A tryptophan stands out among the loops that form this site on a cupin domain-containing protein from Propionibacteriales. The binder is an antibody Fv, numbered sequentially along each chain. All structures and outcomes here come from computed interfaces; no affinity is measured.

Target sequence: MINPHLRTGVRNDRAPAVVTADQLTVETRQSAGATRIAAIHRGMGADRIWLGKVLNDPAYRSVPHHHAGAETGGYVLEGKARIYFGEGYREYYDLDEGDFVQVPPWLPHIECNRSKDARLVWLTARTPDNLVVNLPDVDLPPSEFAS

Starting design: VH: EVQLVESGGGLIQPGGSLRLSCAASGLTVSNDLMSWVRQAPGKGLEWVSVIFSTGLTYYADSVKGRFTISRDNSKNTLYLQMNSLRAEDTAVYYCARHSSFDFSWGQGTLVTVSS VL: DIQMTQSPSSLSASVGDRVTITCQASQDIYSALNWYQQKPGKAPKLLIYDASSLHTGVPSRFSGSGSGTDFTFTISSLQPEDIATYYCQQTLEALATFGQGTRLEIK

That tryptophan is the target's Trp106, and heavy-chain Leu33, His98 and Ser100 meet it at the start. Heavy-chain CDR-H2 lies along target Gly86 to Tyr89, Pro108 and Leu135, while the light chain reaches target Arg29, Arg42 and Val133. Each round is compared with the baseline, the best design so far.

Round 1 puts p.Thr54Asp/p.Phe101Tyr on the heavy chain: predicted binding falls far below the baseline. Thr54 in CDR-H2 normally rests on target Gly86, Tyr89 and Pro108, with a backbone hydrogen bond to Gly88. Phe101 in CDR-H3 covers target Gly69, Pro128 and Leu131. Both swaps add polarity to packed spots, but the variant has no reliable pose and neither can be singled out.

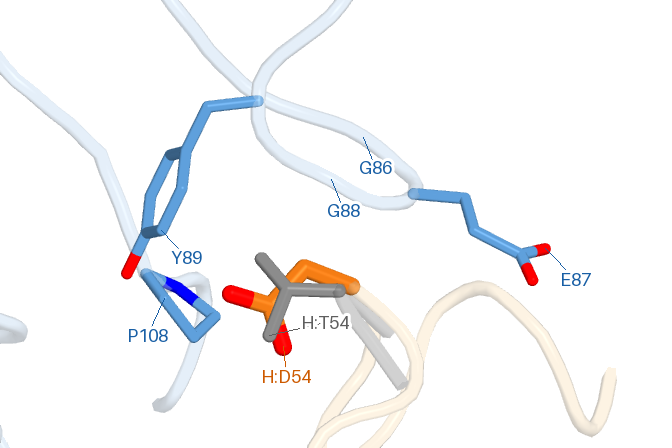
Heavy-chain p.Thr54Asp laid onto the earlier pose, with the old side chain gray, the new one orange, and target Gly86 to Tyr89 and Pro108 blue. Throughout, dashed lines are the polar contacts of just the one model drawn; only those that persist from model to model count as bonds in the text.

In round 2, the model suggests that heavy-chain p.Phe101Val with light-chain p.Glu93Leu leaves affinity much lower. Valine may be too short to replace the ring against target Pro128 and Leu131, whereas Glu93 in CDR-L3 only grazes target Trp106 and Val133. With paired swaps and no dependable pose, that reading is tentative.

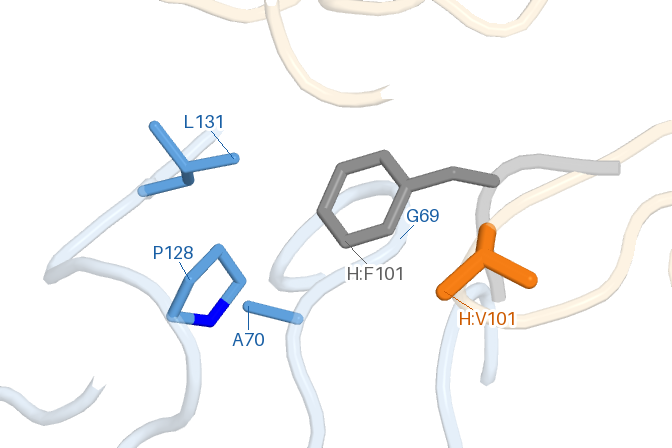
Heavy-chain p.Phe101Val laid onto the earlier pose, beside target Gly69, Ala70, Pro128 and Leu131.

Round 3 tries heavy-chain p.His98Tyr, which is predicted to bind about as well as the baseline. Either ring lies against target Trp106, so this CDR-H3 position seems to have some latitude. Elsewhere, light-chain Asp50 loses its salt bridge to target Arg42. The swap is not kept.

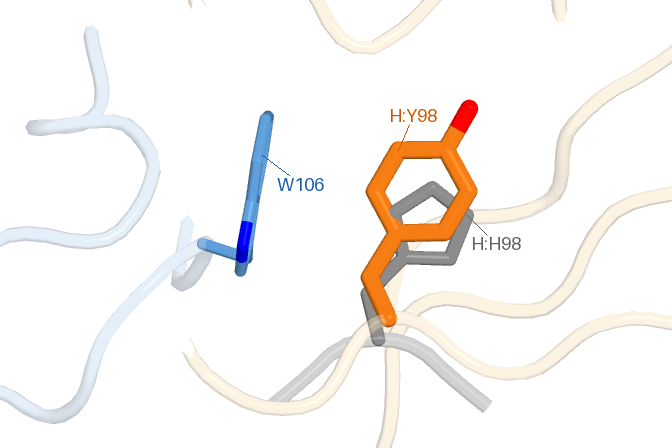
Heavy-chain p.His98Tyr beside target Trp106.

Round 4 brings heavy-chain p.Phe52Lys/p.Ser99Thr: computed binding drops sharply. Phe52 in CDR-H2 sits against target His66, Pro108 and Leu135, while Ser99 merely brushes target Trp106. A flexible, charged lysine is plausibly a poor substitute for that ring, though no trustworthy pose emerges and the two effects cannot be separated.

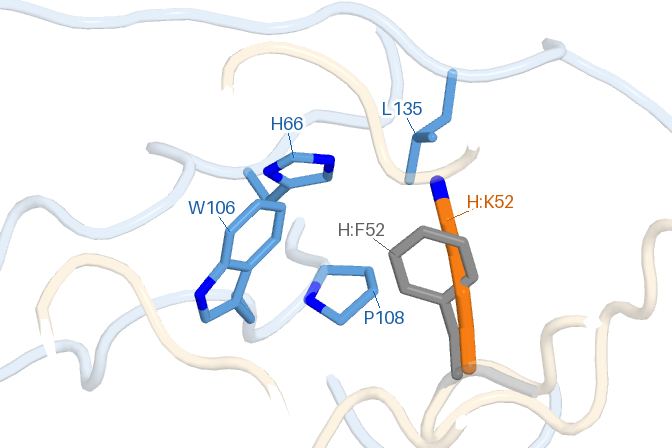
Heavy-chain p.Phe52Lys laid onto the earlier pose, among target His66, Trp106, Pro108 and Leu135.

For round 5, the model suggests that heavy-chain p.His98Phe/p.Ser100Trp leaves affinity far lower. The variant finds no convincing placement. Ser100 normally hydrogen-bonds to the backbone of target Gly69 and, through its own backbone, to Trp106. Since position 98 accepts tyrosine, the bulky tryptophan at 100 is the likelier cause.

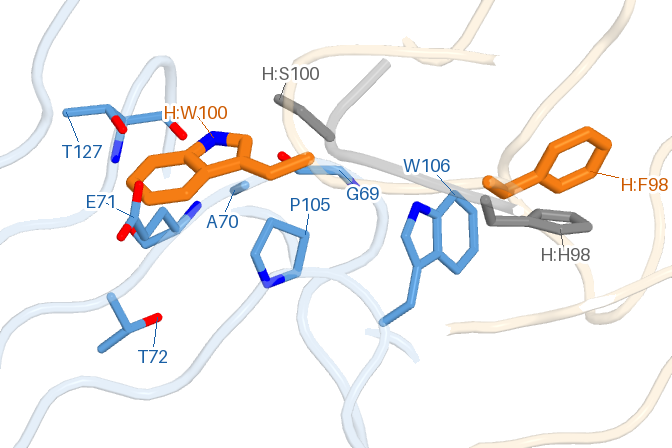
Heavy-chain p.His98Phe/p.Ser100Trp laid onto the earlier pose, near target Gly69 to Thr72, Pro105, Trp106 and Thr127.

Relative to the baseline, round 6's heavy-chain p.Ser100Thr is expected to bind far worse. Threonine keeps a hydroxyl and adds only a methyl group, yet the pose becomes uncertain. The space between target Gly69 and Trp106 appears too tight for a branched side chain.

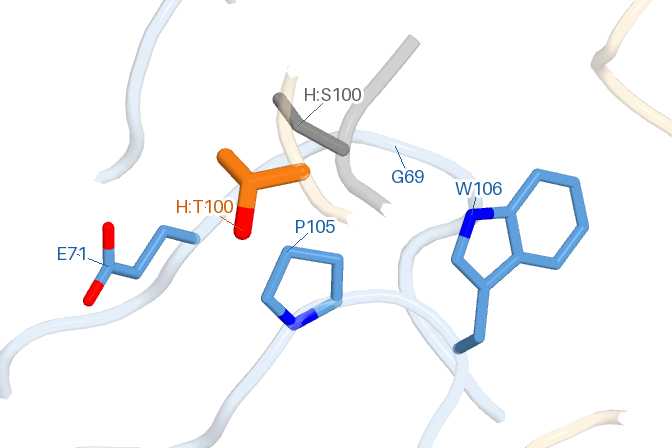
Heavy-chain p.Ser100Thr with target Gly69, Glu71, Pro105 and Trp106.

Round 7 makes heavy-chain p.Ser100Leu/p.Phe101Thr: predicted binding is far down. Leucine is larger than serine and has no hydroxyl for target Gly69, while threonine offers target Pro128 and Leu131 less surface than phenylalanine. Again no pose is secure, and either swap could be responsible.

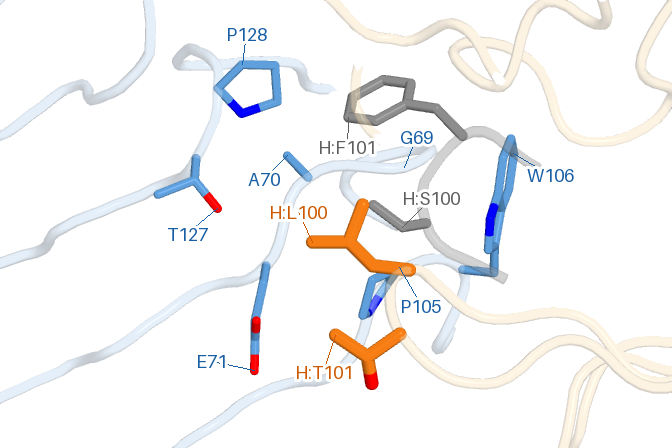
Heavy-chain p.Ser100Leu/p.Phe101Thr with target Gly69 to Glu71, Pro105, Trp106, Thr127 and Pro128.

In round 8, the model suggests that heavy-chain p.Tyr58Glu leaves affinity higher than before. This CDR-H2 position gives up its packing on target Pro136, and the glutamate only skims target Leu135. Meanwhile, heavy-chain Ser99 gains a backbone hydrogen bond to target Trp106. Removing the ring may let the binder settle differently. This design becomes the baseline.

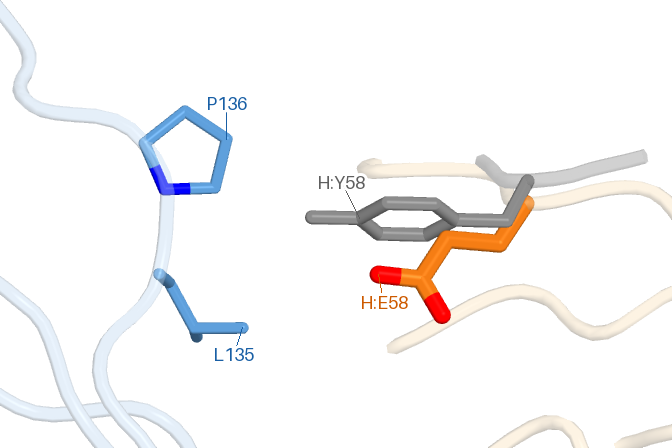
Heavy-chain p.Tyr58Glu near target Leu135 and Pro136.

Round 9 tests light-chain p.Tyr30Asn/p.Asp50Tyr, predicted to bind better than that baseline. Position 30 in CDR-L1 rests on target Leu131 both before and after. In CDR-L2, Asp50 pairs with target Arg42 and touches Pro128; Tyr50 gives up the salt bridge, spreads over target Pro128, Asp129 and Leu131, and hydrogen-bonds to Asp129. A ring with a polar tip seems well suited to this mixed surface, although neither swap is tested alone. Both carry forward.

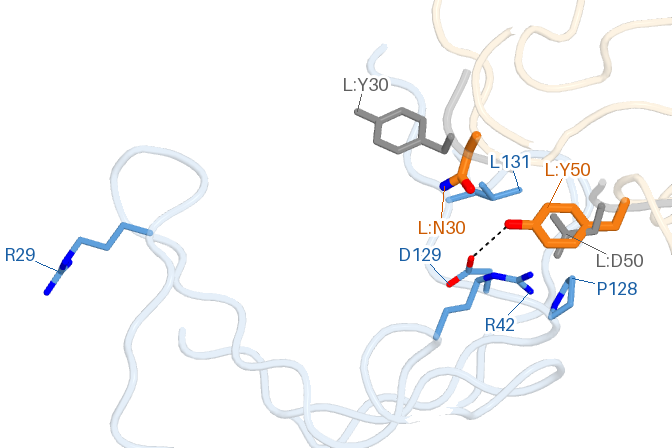
Light-chain p.Tyr30Asn/p.Asp50Tyr with target Arg29, Arg42, Pro128, Asp129 and Leu131.

Round 10 introduces light-chain p.Leu92Ala: computed binding goes down. Leucine in CDR-L3 makes a hydrophobic contact with target Val133 that alanine can hardly reach, which probably explains the loss. Leu92 stays.

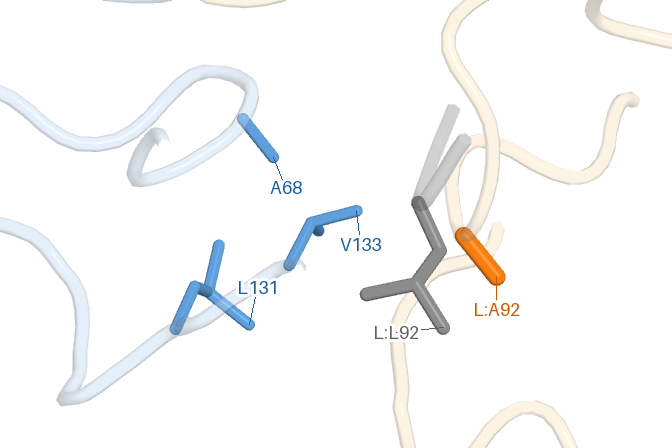
Light-chain p.Leu92Ala facing target Ala68, Leu131 and Val133.

For round 11, the model suggests that heavy-chain p.Glu58Met/p.Ser99His raises affinity. Methionine, like glutamate, makes only glancing contact with target Leu135. Histidine has no consistent target partner, where serine lightly touches Trp106. The contacts do not explain the gain. Both swaps enter the baseline.

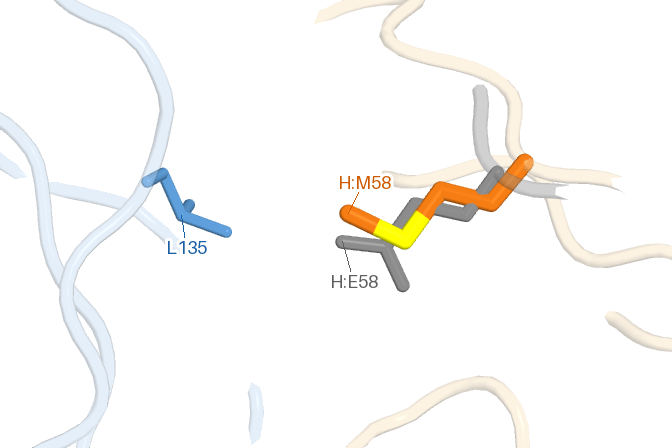
Heavy-chain p.Glu58Met near target Leu135.

Relative to the updated baseline, round 12's light-chain p.Leu92Gly is expected to bind much worse. Packing on target Val133 nearly vanishes. Light-chain Asn30 also leaves target Leu131, while Tyr50 picks up contact with target Arg42 and Leu131. The predicted penalty grows from alanine to glycine, consistent with a need for hydrophobic bulk, and glycine may also loosen the loop.

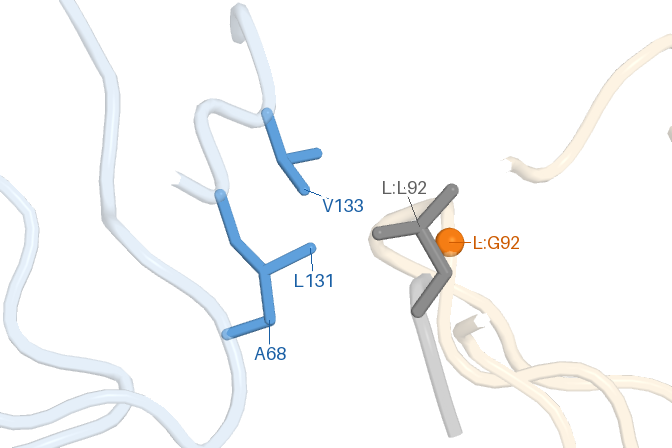
Light-chain p.Leu92Gly facing target Ala68, Leu131 and Val133.

Round 13 places p.Ser53Thr on the heavy chain: predicted binding is flat. Serine in CDR-H2 skirts target Gly86, Glu87, Leu107 and Pro108, whereas threonine nestles against Leu107. The extra methyl seems to fit without adding much, and the baseline stands.

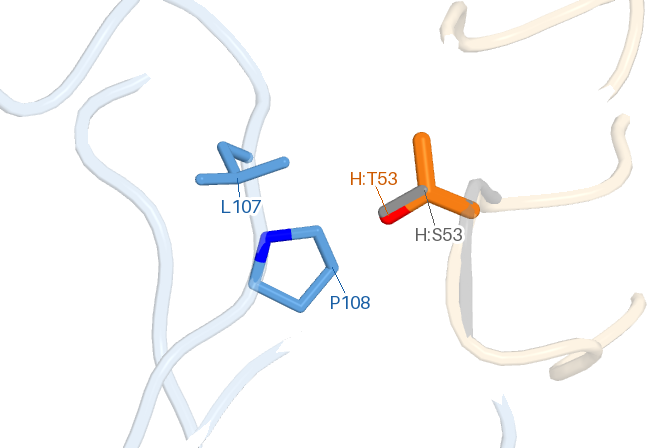
Heavy-chain p.Ser53Thr beside target Leu107 and Pro108.

In round 14, the model suggests that heavy-chain p.Thr54Phe lowers affinity. The ring lies against target Phe85, Gly86, Leu107 and Pro108, but threonine's contact with Tyr89 and backbone hydrogen bond to Gly88 disappear. So does the salt bridge from heavy-chain framework Arg71 to target Glu87. The new packing apparently cannot repay these losses.

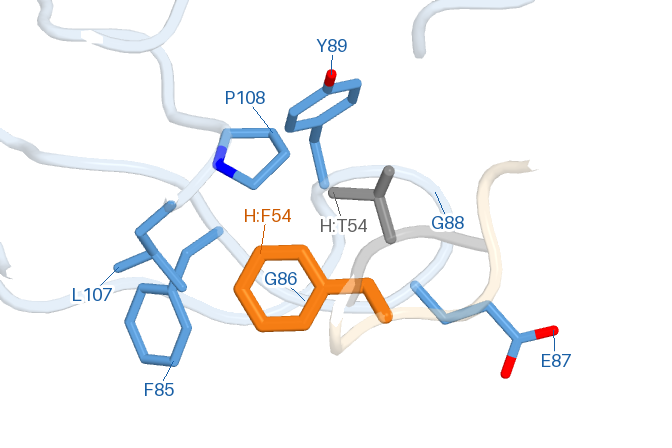
Heavy-chain p.Thr54Phe with target Phe85 to Tyr89, Leu107 and Pro108.

Round 15's heavy-chain p.Thr54Lys is predicted to bind far worse than the baseline. Of threonine's target partners, lysine retains only Gly86, and heavy-chain Arg71 again loses target Glu87. Lysine seems to disturb the same arrangement as phenylalanine, without the compensating packing.

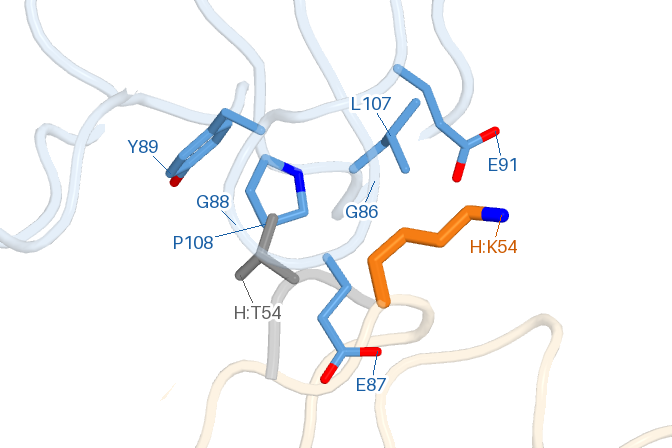
Heavy-chain p.Thr54Lys with target Gly86 to Tyr89, Glu91, Leu107 and Pro108.

Round 16 combines heavy-chain p.Thr54Leu with light-chain p.Asn30Leu: computed binding is far down. Light-chain position 30 keeps its contact with target Leu131. Heavy-chain Leu54 holds only target Gly86, and both the Gly88 hydrogen bond and the salt bridge to Glu87 are gone. The resemblance to lysine points toward position 54, though the light-chain swap may contribute.

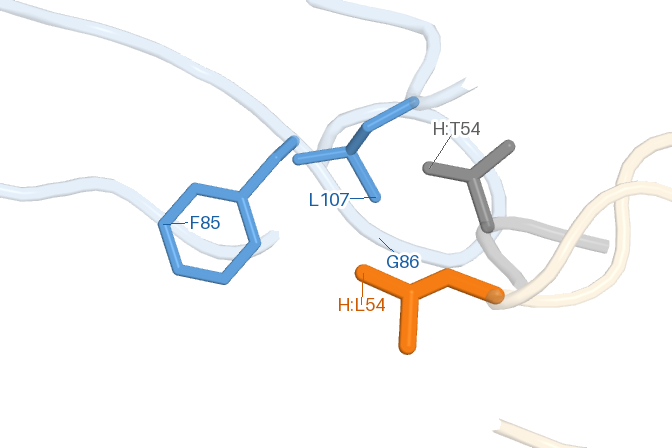
Heavy-chain p.Thr54Leu, with the old binder laid onto the new pose, near target Phe85, Gly86 and Leu107.

The best design overall comes from round 11 and carries heavy-chain p.Tyr58Met/p.Ser99His and light-chain p.Tyr30Asn/p.Asp50Tyr. It is predicted to bind far better than the start, with a confidently modelled interface.

Final design: VH: EVQLVESGGGLIQPGGSLRLSCAASGLTVSNDLMSWVRQAPGKGLEWVSVIFSTGLTMYADSVKGRFTISRDNSKNTLYLQMNSLRAEDTAVYYCARHHSFDFSWGQGTLVTVSS VL: DIQMTQSPSSLSASVGDRVTITCQASQDINSALNWYQQKPGKAPKLLIYYASSLHTGVPSRFSGSGSGTDFTFTISSLQPEDIATYYCQQTLEALATFGQGTRLEIK

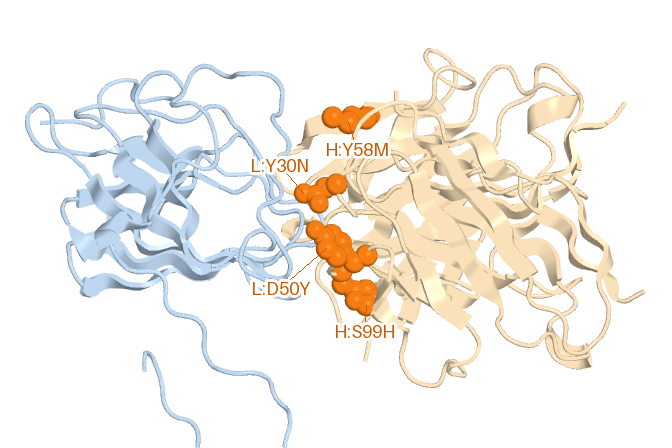
The whole final complex, with the target pale blue, the binder pale orange, and side chains that differ from the start as orange spheres.

Against this target, the predictions favor small polar residues where the binder meets the target's backbone: heavy-chain Ser100 at Gly69, and heavy-chain Thr54 at Gly88, with Arg71 paired to target Glu87. Around these they favor rings and hydrophobic side chains. Heavy-chain Leu33 and a ring at 98 meet target Trp106, and heavy-chain Leu56 meets target Leu135. Heavy-chain Phe52 covers target His66 and Pro108, and Phe101 covers target Pro128 and Leu131, though both phenylalanines are replaced only in paired swaps.

On the light chain, the predictions favor Leu92 against target Val133 and, together with Asn30, a tyrosine at 50 that hydrogen-bonds to target Asp129. Heavy-chain position 58 needs no ring on target Pro136, and the salt bridge to target Arg42 appears dispensable. The changes to avoid, by these predictions, are enlarging heavy-chain Ser100, putting bulk or charge at heavy-chain 54, and shrinking light-chain Leu92.